# Editing a minibinder against a DUF6292 protein

The target was a DUF6292 domain-containing protein from Pseudonocardiaceae.

Target sequence: MTATVPTSEGTHLLTGALERYVRKVAEALGVPRDGASFEVTDTATAYIALGCRAVAHPDRDVMLVWSATQGWAVSIETDPAEPLIVLARLSGDIVQAPEAVAGFVTESMTRAGDRQPPAADARPMGWSDLAECMERYAPDDAAPSPGNSTANVGS

Starting binder sequence: HIYLEEDPDRDRYYFRSDKGLYTLRLYHNPVFYAIIVKDENGKILYEKYFRREKYNLSEEEIKKIVKKVVERVIKKLNQ

In silico complex, binder last:
């Protein structure tokens, strides 16, 4: 059974897992710590400031955004009161391997034309399930570690 | 009709149209801002993310942006 309403424990688990997961994705993209962050409240989101620009939009800054309901999307940064412009959404699982996300970003940034983004088709996913998926790619440093964990402290 | 809730790190606004009650949440941290508008069923009607470093908005600027977003959503709902 998937829990769709956040609990205090589920929120804490997701907060830690998302922090570690976003860091791994940012590392795979070469984005420094101060270019990535996340927020877990009644929604769960993450943001990574991309340093390069899309071939199709050379005049605009680009960002990578994750949400618990829609997964990863590469978007054009527009003025604060203007609508979001999505270049591409990563299809498939809401949580994917950091290297797969990085490949998706590279492909999106080098594509000559825009894709029509799919309509939002979010399915509720329990925050414990999200955290579990993220742990697969970015394990908690409190878990048994064979001594090859390196940047699991600090945030 | 916009109502500000007490949350020093996150502003929450309510507004109404003839189609129901809506919430606008503004999140921010040292890296980014997020503006998310939901209907009463939790469906996201508007989402916006932008880099804090680039904009570094004052409270007054944020309120202006919130009002413009609300107007945009209400206009779209009336189409």
């Amino acid at each position: 059974m998937t829990a769709t309403v956040p609990t205090s424990e589920g929120t804490h688990l997701l907060t830690g897992a998302l922090e570690r997961y976003v860091r791994k994705v940012a590392e795979a993209l070469g984005v420094p710590r101060d270019g990535a962050s996340f927020e877990v409240t009644d929604t769960a989101t993450a943001y990574i400031a991309l340093g390069c620009r899309a071939v199709a939009h050379p005049d605009r800054d680009v960002m990578l955004v994750w949400s618990a309901t829609q997964g990863w999307a590469v978007s054009i940064e527009t003025d604060p009161a203007e609508p979001l412009i999505v270049l591409a959404r990563l299809s498939g699982d809401i949580v994917q391997a950091p290297e797969a996300v990085a490949g998706f970003v590279t492909e999106s940034m080098t594509r000559a034309g825009d894709r029509q983004p799919p309509a939002a088709d979010a399915r509720p996913m329990g925050w414990s399930d999200l955290a579990e998926c993220m742990e697969r790619y970015a394990p908690d440093d409190a878990a048994p570690s064979p001594g090859n964990s390196t940047a699991n402290v600090g945030s | 009709h916009i109502y500000l809730e007490e949350d020093p790190d996150r502003d929450r606004y309510y507004f109404r149209s003839d189609k129901g009650l809506y919430t606008l949440r503004l999140y921010h941290n040292p890296v980014f801002y997020a503006i998310i508008v939901k209907d009463e069923n939790g469906k996201i009607l508007y989402e916006k993310y932008f880099r804090r470093e680039k904009y570094n908005l004052s409270e007054e600027e944020i309120k202006k942006i919130v009002k413009k977003v609300v107007e945009r959503v209400i206009k779209k709902l009336n189409q």

All structures and binding outcomes described here were computed, and none were measured.

## Variant 1

Once the binder's valine 31 was changed to isoleucine, its predicted grip was looser than that of the starting design, the first incumbent. Both side chains lay against target Gly35, Ala36, Ser37 and Tyr47, but neighboring binder Phe32 lost contact with target Phe38. The extra methyl group in this loop may have nudged the aromatic ring aside.

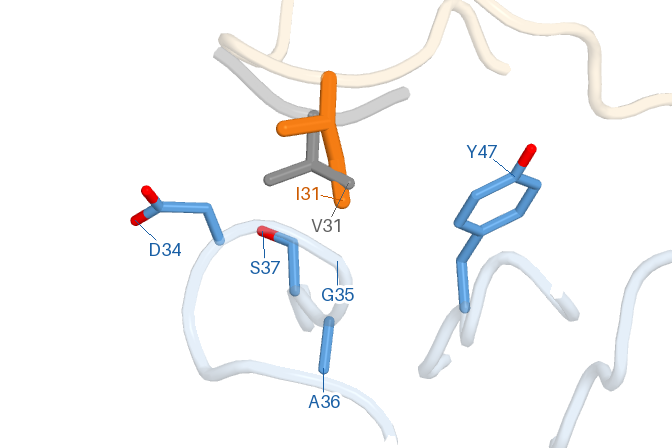
Valine 31 to isoleucine near target Gly35, Ala36, Ser37 and Tyr47, with the old side chain gray, the new one orange and target residues blue. In every panel, a dashed line is a polar contact in that particular model; only those that persist from model to model count as bonds in the text.

## Variant 2

For phenylalanine 50 to alanine, the takeaway was that predicted binding deteriorated. The ring, on the binder's fourth strand, had rested on target Pro80, and without it the complex could not be modeled reliably. Aromatic rings pair well with proline, and this incumbent may have depended on that pairing.

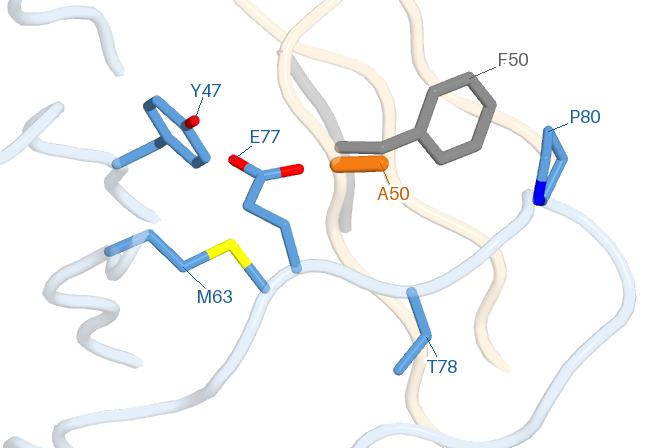
Phenylalanine 50 to alanine, with target Glu77, Thr78 and Pro80.

## Variant 3

Together, tyrosine 27 to lysine, asparagine 29 to alanine, tyrosine 55 to tryptophan and arginine 72 to leucine strengthened the predicted interaction. On the binder's second strand, Lys27 replaced tyrosine's hydrogen bond to target Asp42 with a salt bridge and hydrogen-bonded to target Thr41 and Thr43. Ala29 gave up a hydrogen bond to target Ser37, which instead met binder Pro30 and the backbone of Val31.

Trp55 covered target Asp79 as well as Pro80, while Leu72 stayed against target Pro83 but lost arginine's bond to the Ala81 backbone. Charge pairing and broader ring contact may both have helped, though no edit was isolated. All four were carried into the new incumbent.

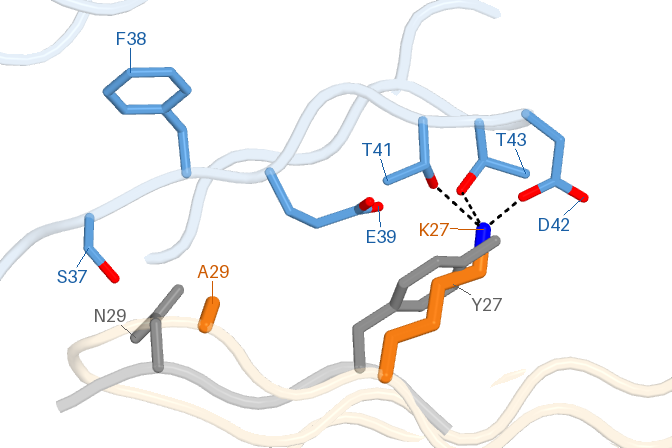
Tyrosine 27 to lysine and asparagine 29 to alanine, with target Ser37, Thr41, Asp42 and Thr43.

## Variant 4

Modeling suggested that, with proline 30 to glutamate, isoleucine 35 to phenylalanine, glutamate 47 to aspartate and arginine 51 to methionine, the binder lost affinity relative to the incumbent. Met51 touched target Ala49 but, being neutral, could not keep arginine's salt bridges to target Asp61 and Glu77. The shorter Asp47 lost a hydrogen bond to target Gln70, Glu30 only grazed target Ser37, and Phe35 found no lasting partner. The missing charge was a plausible cause among several.

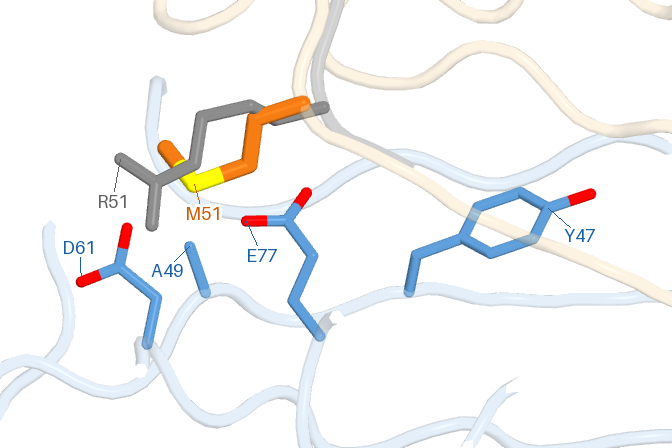
Arginine 51 to methionine, with target Tyr47, Ala49, Asp61 and Glu77.

## Variant 5

Once arginine 25 and lysine 27 were both changed to glutamate, and lysine 68 to arginine, the binder was expected to hold the target far more loosely. Arg25 and Lys27 had each formed a salt bridge with target Asp42. Both were lost, as was the one from binder Lys38, and Glu25 put a negative charge beside the aspartate. Binder Arg12 picked up a bridge to it, evidently without compensating. Since Arg68 preserved contact with target Ala81, the charge reversals were the likelier cause.

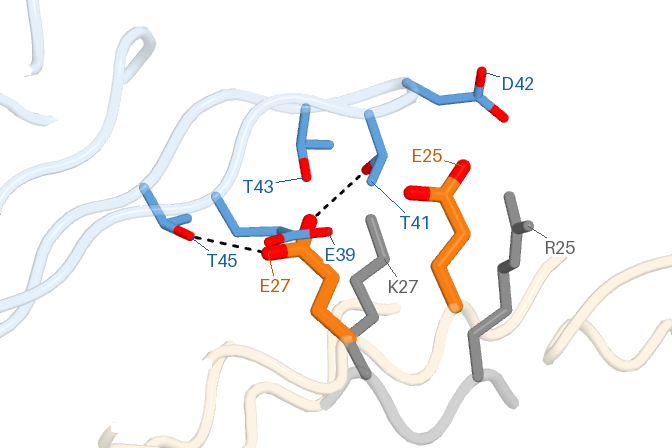
Arginine 25 and lysine 27 to glutamate, with target Glu39, Asp42, Thr43 and Thr45.

## Variant 6

The lesson of arginine 51 to leucine was a sharp deterioration in predicted binding. No dependable bound arrangement emerged. Made alone, this edit showed the importance of the fourth-strand arginine, probably because its long, positive side chain could pair with both target Asp61 and Glu77.

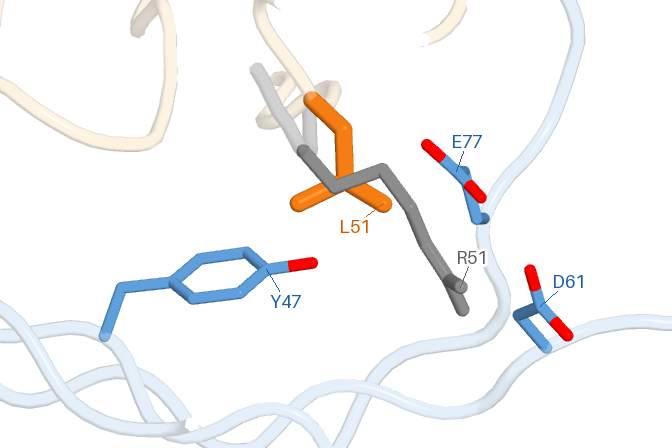
Arginine 51 to leucine, with target Tyr47, Asp61 and Glu77.

## Variant 7

The combination of phenylalanine 32 to glutamine, glutamate 47 to aspartate and arginine 51 to lysine greatly weakened the predicted interaction. The binder's placement became uncertain, leaving only the old contacts to interpret. Phe32 had nestled among target Phe38, Glu39, Thr45 and Tyr47, and Glu47 had reached target Gln70. Lysine preserved the charge at 51 but lacked arginine's broad hydrogen-bonding group. Any of these changes could have contributed.

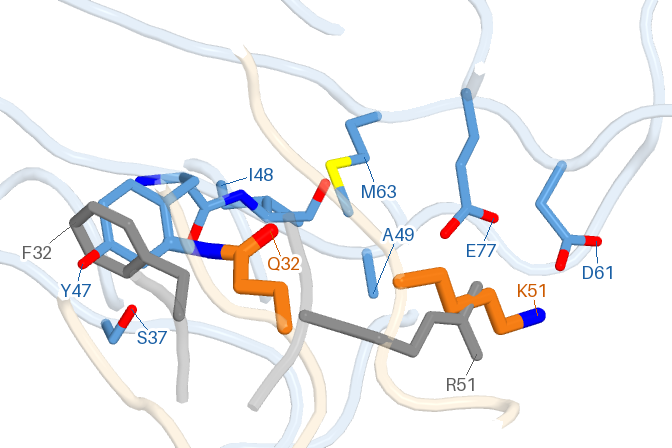
Arginine 51 to lysine and phenylalanine 32 to glutamine, with target Ser37, Tyr47, Asp61 and Glu77.

## Variant 8

Calculations indicated that, upon alanine 29 to serine, valine 31 to threonine and lysine 48 to glutamate, the binder lost affinity. Ser29 gained a hydrogen bond to target Ser37, but polar Thr31 made only glancing contact where valine had fitted closely. Lys48 had bonded to the target backbone at Thr78, Asp79 and Glu82. Glu48 kept a bond to the Thr78 side chain and shifted toward Ala81 and Glu82, bringing negative charge to an already acidic loop. Either the poorer fit or that charge might have outweighed the new bonds.

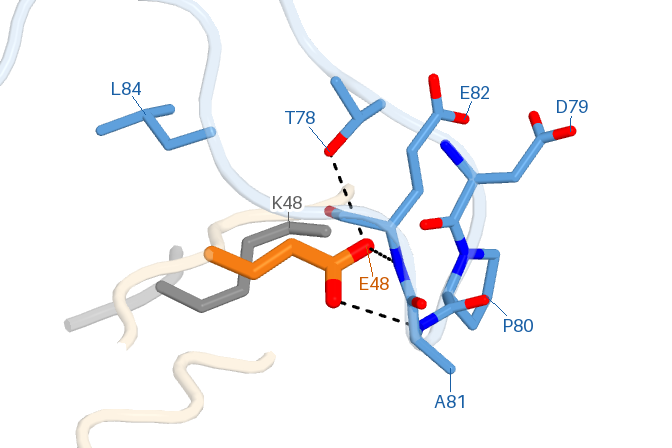
Lysine 48 to glutamate, with target Thr78, Asp79, Pro80, Ala81 and Glu82.

## Variant 9

With phenylalanine 50 changed to isoleucine, the modeled grip was looser than the incumbent's. Isoleucine still touched target Pro80, but farther away binder Lys27 lost its bonds to target Thr41 and Asp42, while binder Lys54 gained a salt bridge to target Glu77. The branched side chain may have shifted how the binder sat; its local contacts did not explain the decline.

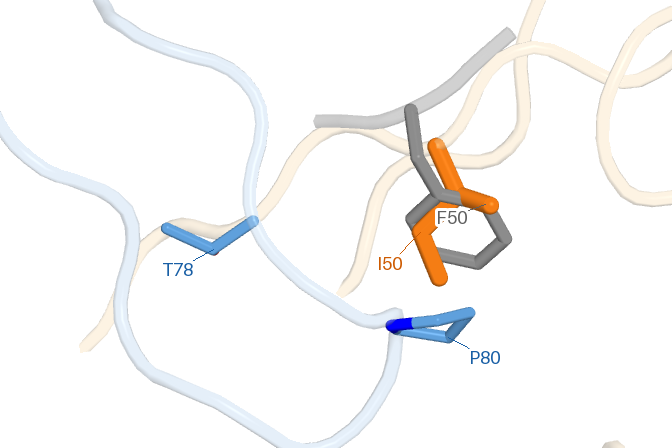
Phenylalanine 50 to isoleucine, with target Thr78 and Pro80.

## Variant 10

For phenylalanine 32 to leucine, the upshot was poorer predicted binding. From the binder's third strand, the ring had spanned target Phe38, Glu39, Thr45 and Tyr47, whereas leucine reached only Tyr47. Binder Val31 also slipped away from target Gly35 and Ala36. This patch appeared to need the breadth of a flat ring as well as hydrophobicity.

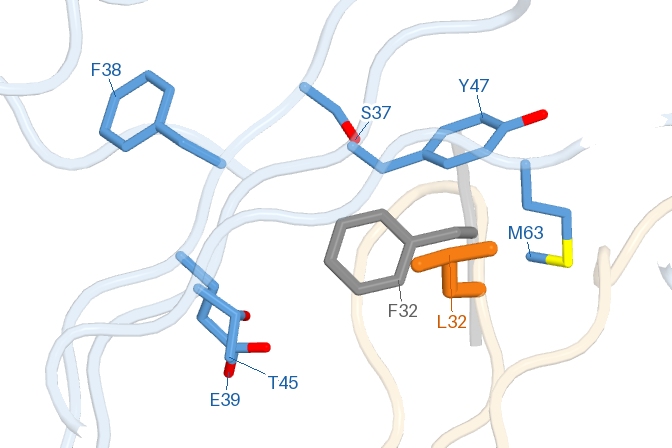
Phenylalanine 32 to leucine, with target Phe38, Glu39, Thr45 and Tyr47.

## Variant 11

Combining phenylalanine 32 to leucine, glutamate 47 to glutamine and leucine 72 to glutamine severely weakened the predicted interaction. No trustworthy complex resulted. Leu32 alone had cost less, so the glutamines probably added to the damage, perhaps by disturbing the bond from binder Glu47 to target Gln70 or the nonpolar contact of binder Leu72 with target Pro83.

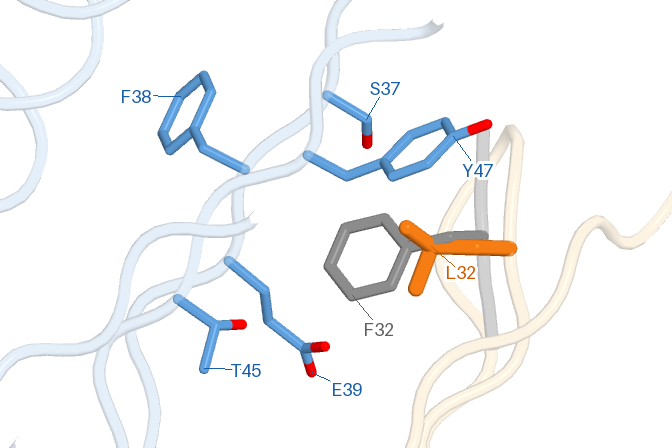
Phenylalanine 32 to leucine, with target Ser37, Phe38, Thr45 and Tyr47.

## Variant 12

Modeling suggested that tyrosine 49 to phenylalanine cost the binder affinity. The fourth-strand ring remained against target Thr45, Met63 and Val65, and added contact with Tyr47. Only the hydroxyl had been removed, and it had shown no hydrogen bond to the target, so the contacts left this result unexplained.

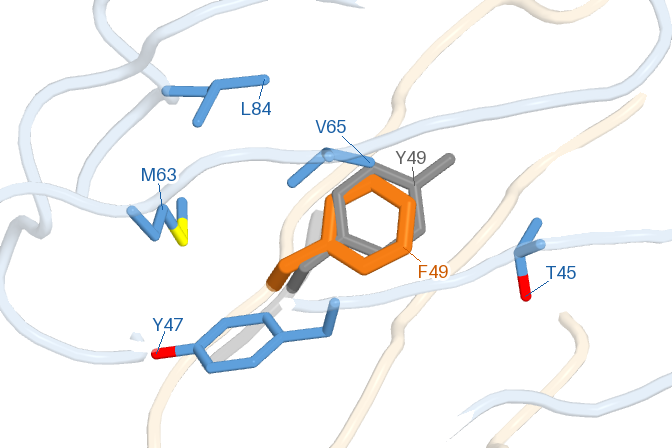
Tyrosine 49 to phenylalanine, with target Thr45, Tyr47, Met63 and Val65.

## Variant 13

Once isoleucine 35 to valine, lysine 48 to arginine and tyrosine 49 to phenylalanine were made together, the predicted grip was much looser. The model no longer settled on a convincing binding position. Ile35 had only brushed target Pro80, whereas Lys48 had bonded extensively to the surrounding loop, where arginine might have fitted poorly. The drop exceeded that of Phe49 alone, but could not be assigned to either added edit.

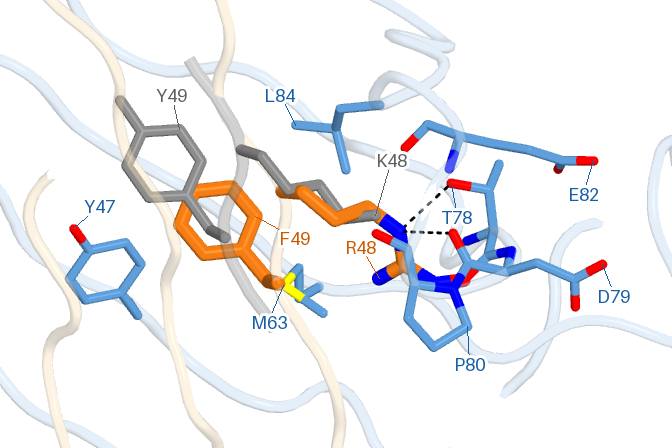
Lysine 48 to arginine and tyrosine 49 to phenylalanine, with target Met63, Thr78, Asp79, Pro80 and Glu82.

## Variant 14

The takeaway for isoleucine 65 to valine was that predicted binding improved. In the binder's helix, isoleucine had touched target Pro80, and valine touched both Pro80 and Ala81. The smaller side chain may have let the helix settle closer to this loop. Val65 was kept in the new incumbent.

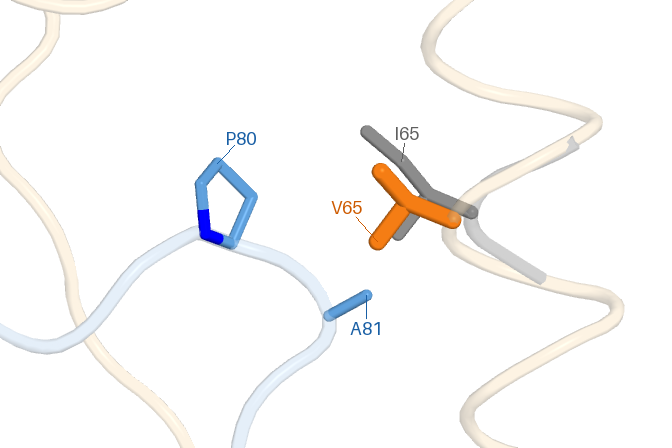
Isoleucine 65 to valine, with target Pro80 and Ala81.

## Variant 15

Taken together, proline 30 to phenylalanine, tyrosine 46 to histidine, lysine 48 to leucine and arginine 51 to glutamine greatly weakened the predicted interaction. Gln51 hydrogen-bonded to target Asp61 and Glu77 but offered no salt bridge, and lost arginine's contacts with target Tyr47, Ala49 and Val62. Leu48 touched target Ala81 and Glu82 without any of lysine's hydrogen bonds, and Phe30 scarcely met target Ser37. These losses apparently outweighed a new bond from His46 to the target's Ala81 backbone.

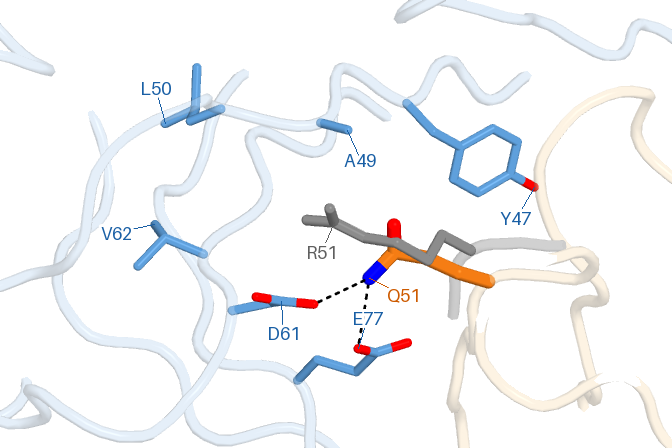
Arginine 51 to glutamine, with target Tyr47, Ala49, Asp61, Val62 and Glu77.

## Variant 16

Modeling suggested that, upon lysine 48 to histidine, phenylalanine 50 to alanine and lysine 63 to arginine, the binder gained affinity. His48 kept the hydrogen bond to the target's Glu82 backbone, gave up lysine's others, and lay against target Thr78, Pro80 and Leu84. Ala50 retained contact with target Glu77 but left Pro80, which binder Tyr33 now touched. Position 63 had no persistent target contact before or after.

Alanine 50 had been unfavorable alone in the starting design. Here His48, Tyr33 and the previously introduced Trp55 may have covered the proline in place of the missing ring, although no edit could be credited separately. All three edits were retained.

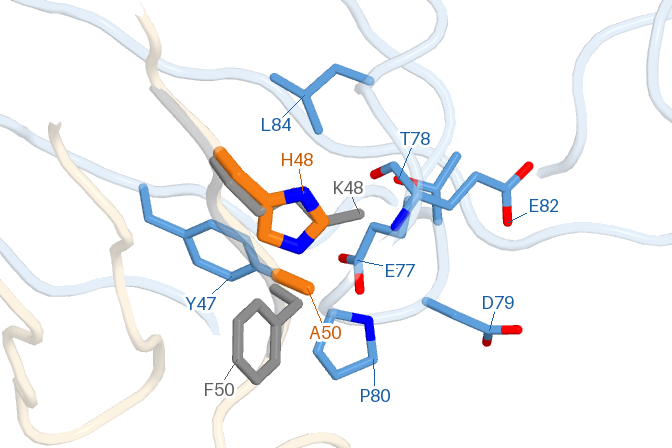
Lysine 48 to histidine and phenylalanine 50 to alanine, with target Glu77, Thr78, Pro80, Glu82 and Leu84.

## What the target wants from a binder

Variant 16, which included the edits of variants 3 and 14, was the best design. It had a confidently modeled interface and was predicted to bind far better than the starting design.

Final binder sequence: HIYLEEDPDRDRYYFRSDKGLYTLRLKHAPVFYAIIVKDENGKILYEHYARREKWNLSEEEIRKVVKKVVELVIKKLNQ

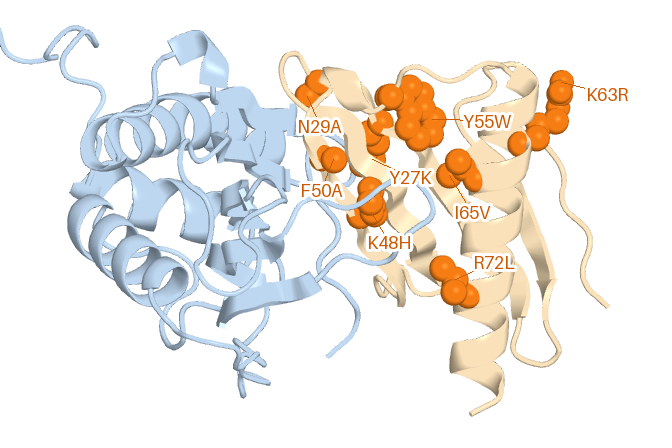
The final complex, with the target pale blue, the binder pale orange and side chains that differ from the start shown as orange spheres.

The predictions favored positive side chains facing the target's acidic sites: binder Arg51 between Asp61 and Glu77, and binder Arg25, Lys27 and Lys38 around Asp42. Every variant that replaced Arg51 fared worse, as did the one with acids at 25 and 27.

Against the target's strands, they favored a compact nonpolar valine at binder position 31, a broad phenylalanine at 32 and tyrosine at 49. Even conservative replacements at these positions were disfavored.

At the target loop from Thr78 to Leu84, they favored close, largely nonpolar coverage: binder Tyr33, His48, Trp55 and Val65 around Pro80, and Leu72 on Pro83. Position 48 did best with lysine or histidine, both able to donate hydrogen bonds to the loop's backbone. Variants with glutamate, leucine or arginine there fared worse, though always alongside other edits. Removing the ring at 50 was best avoided as a lone edit, and was favored only in a design where other rings covered Pro80.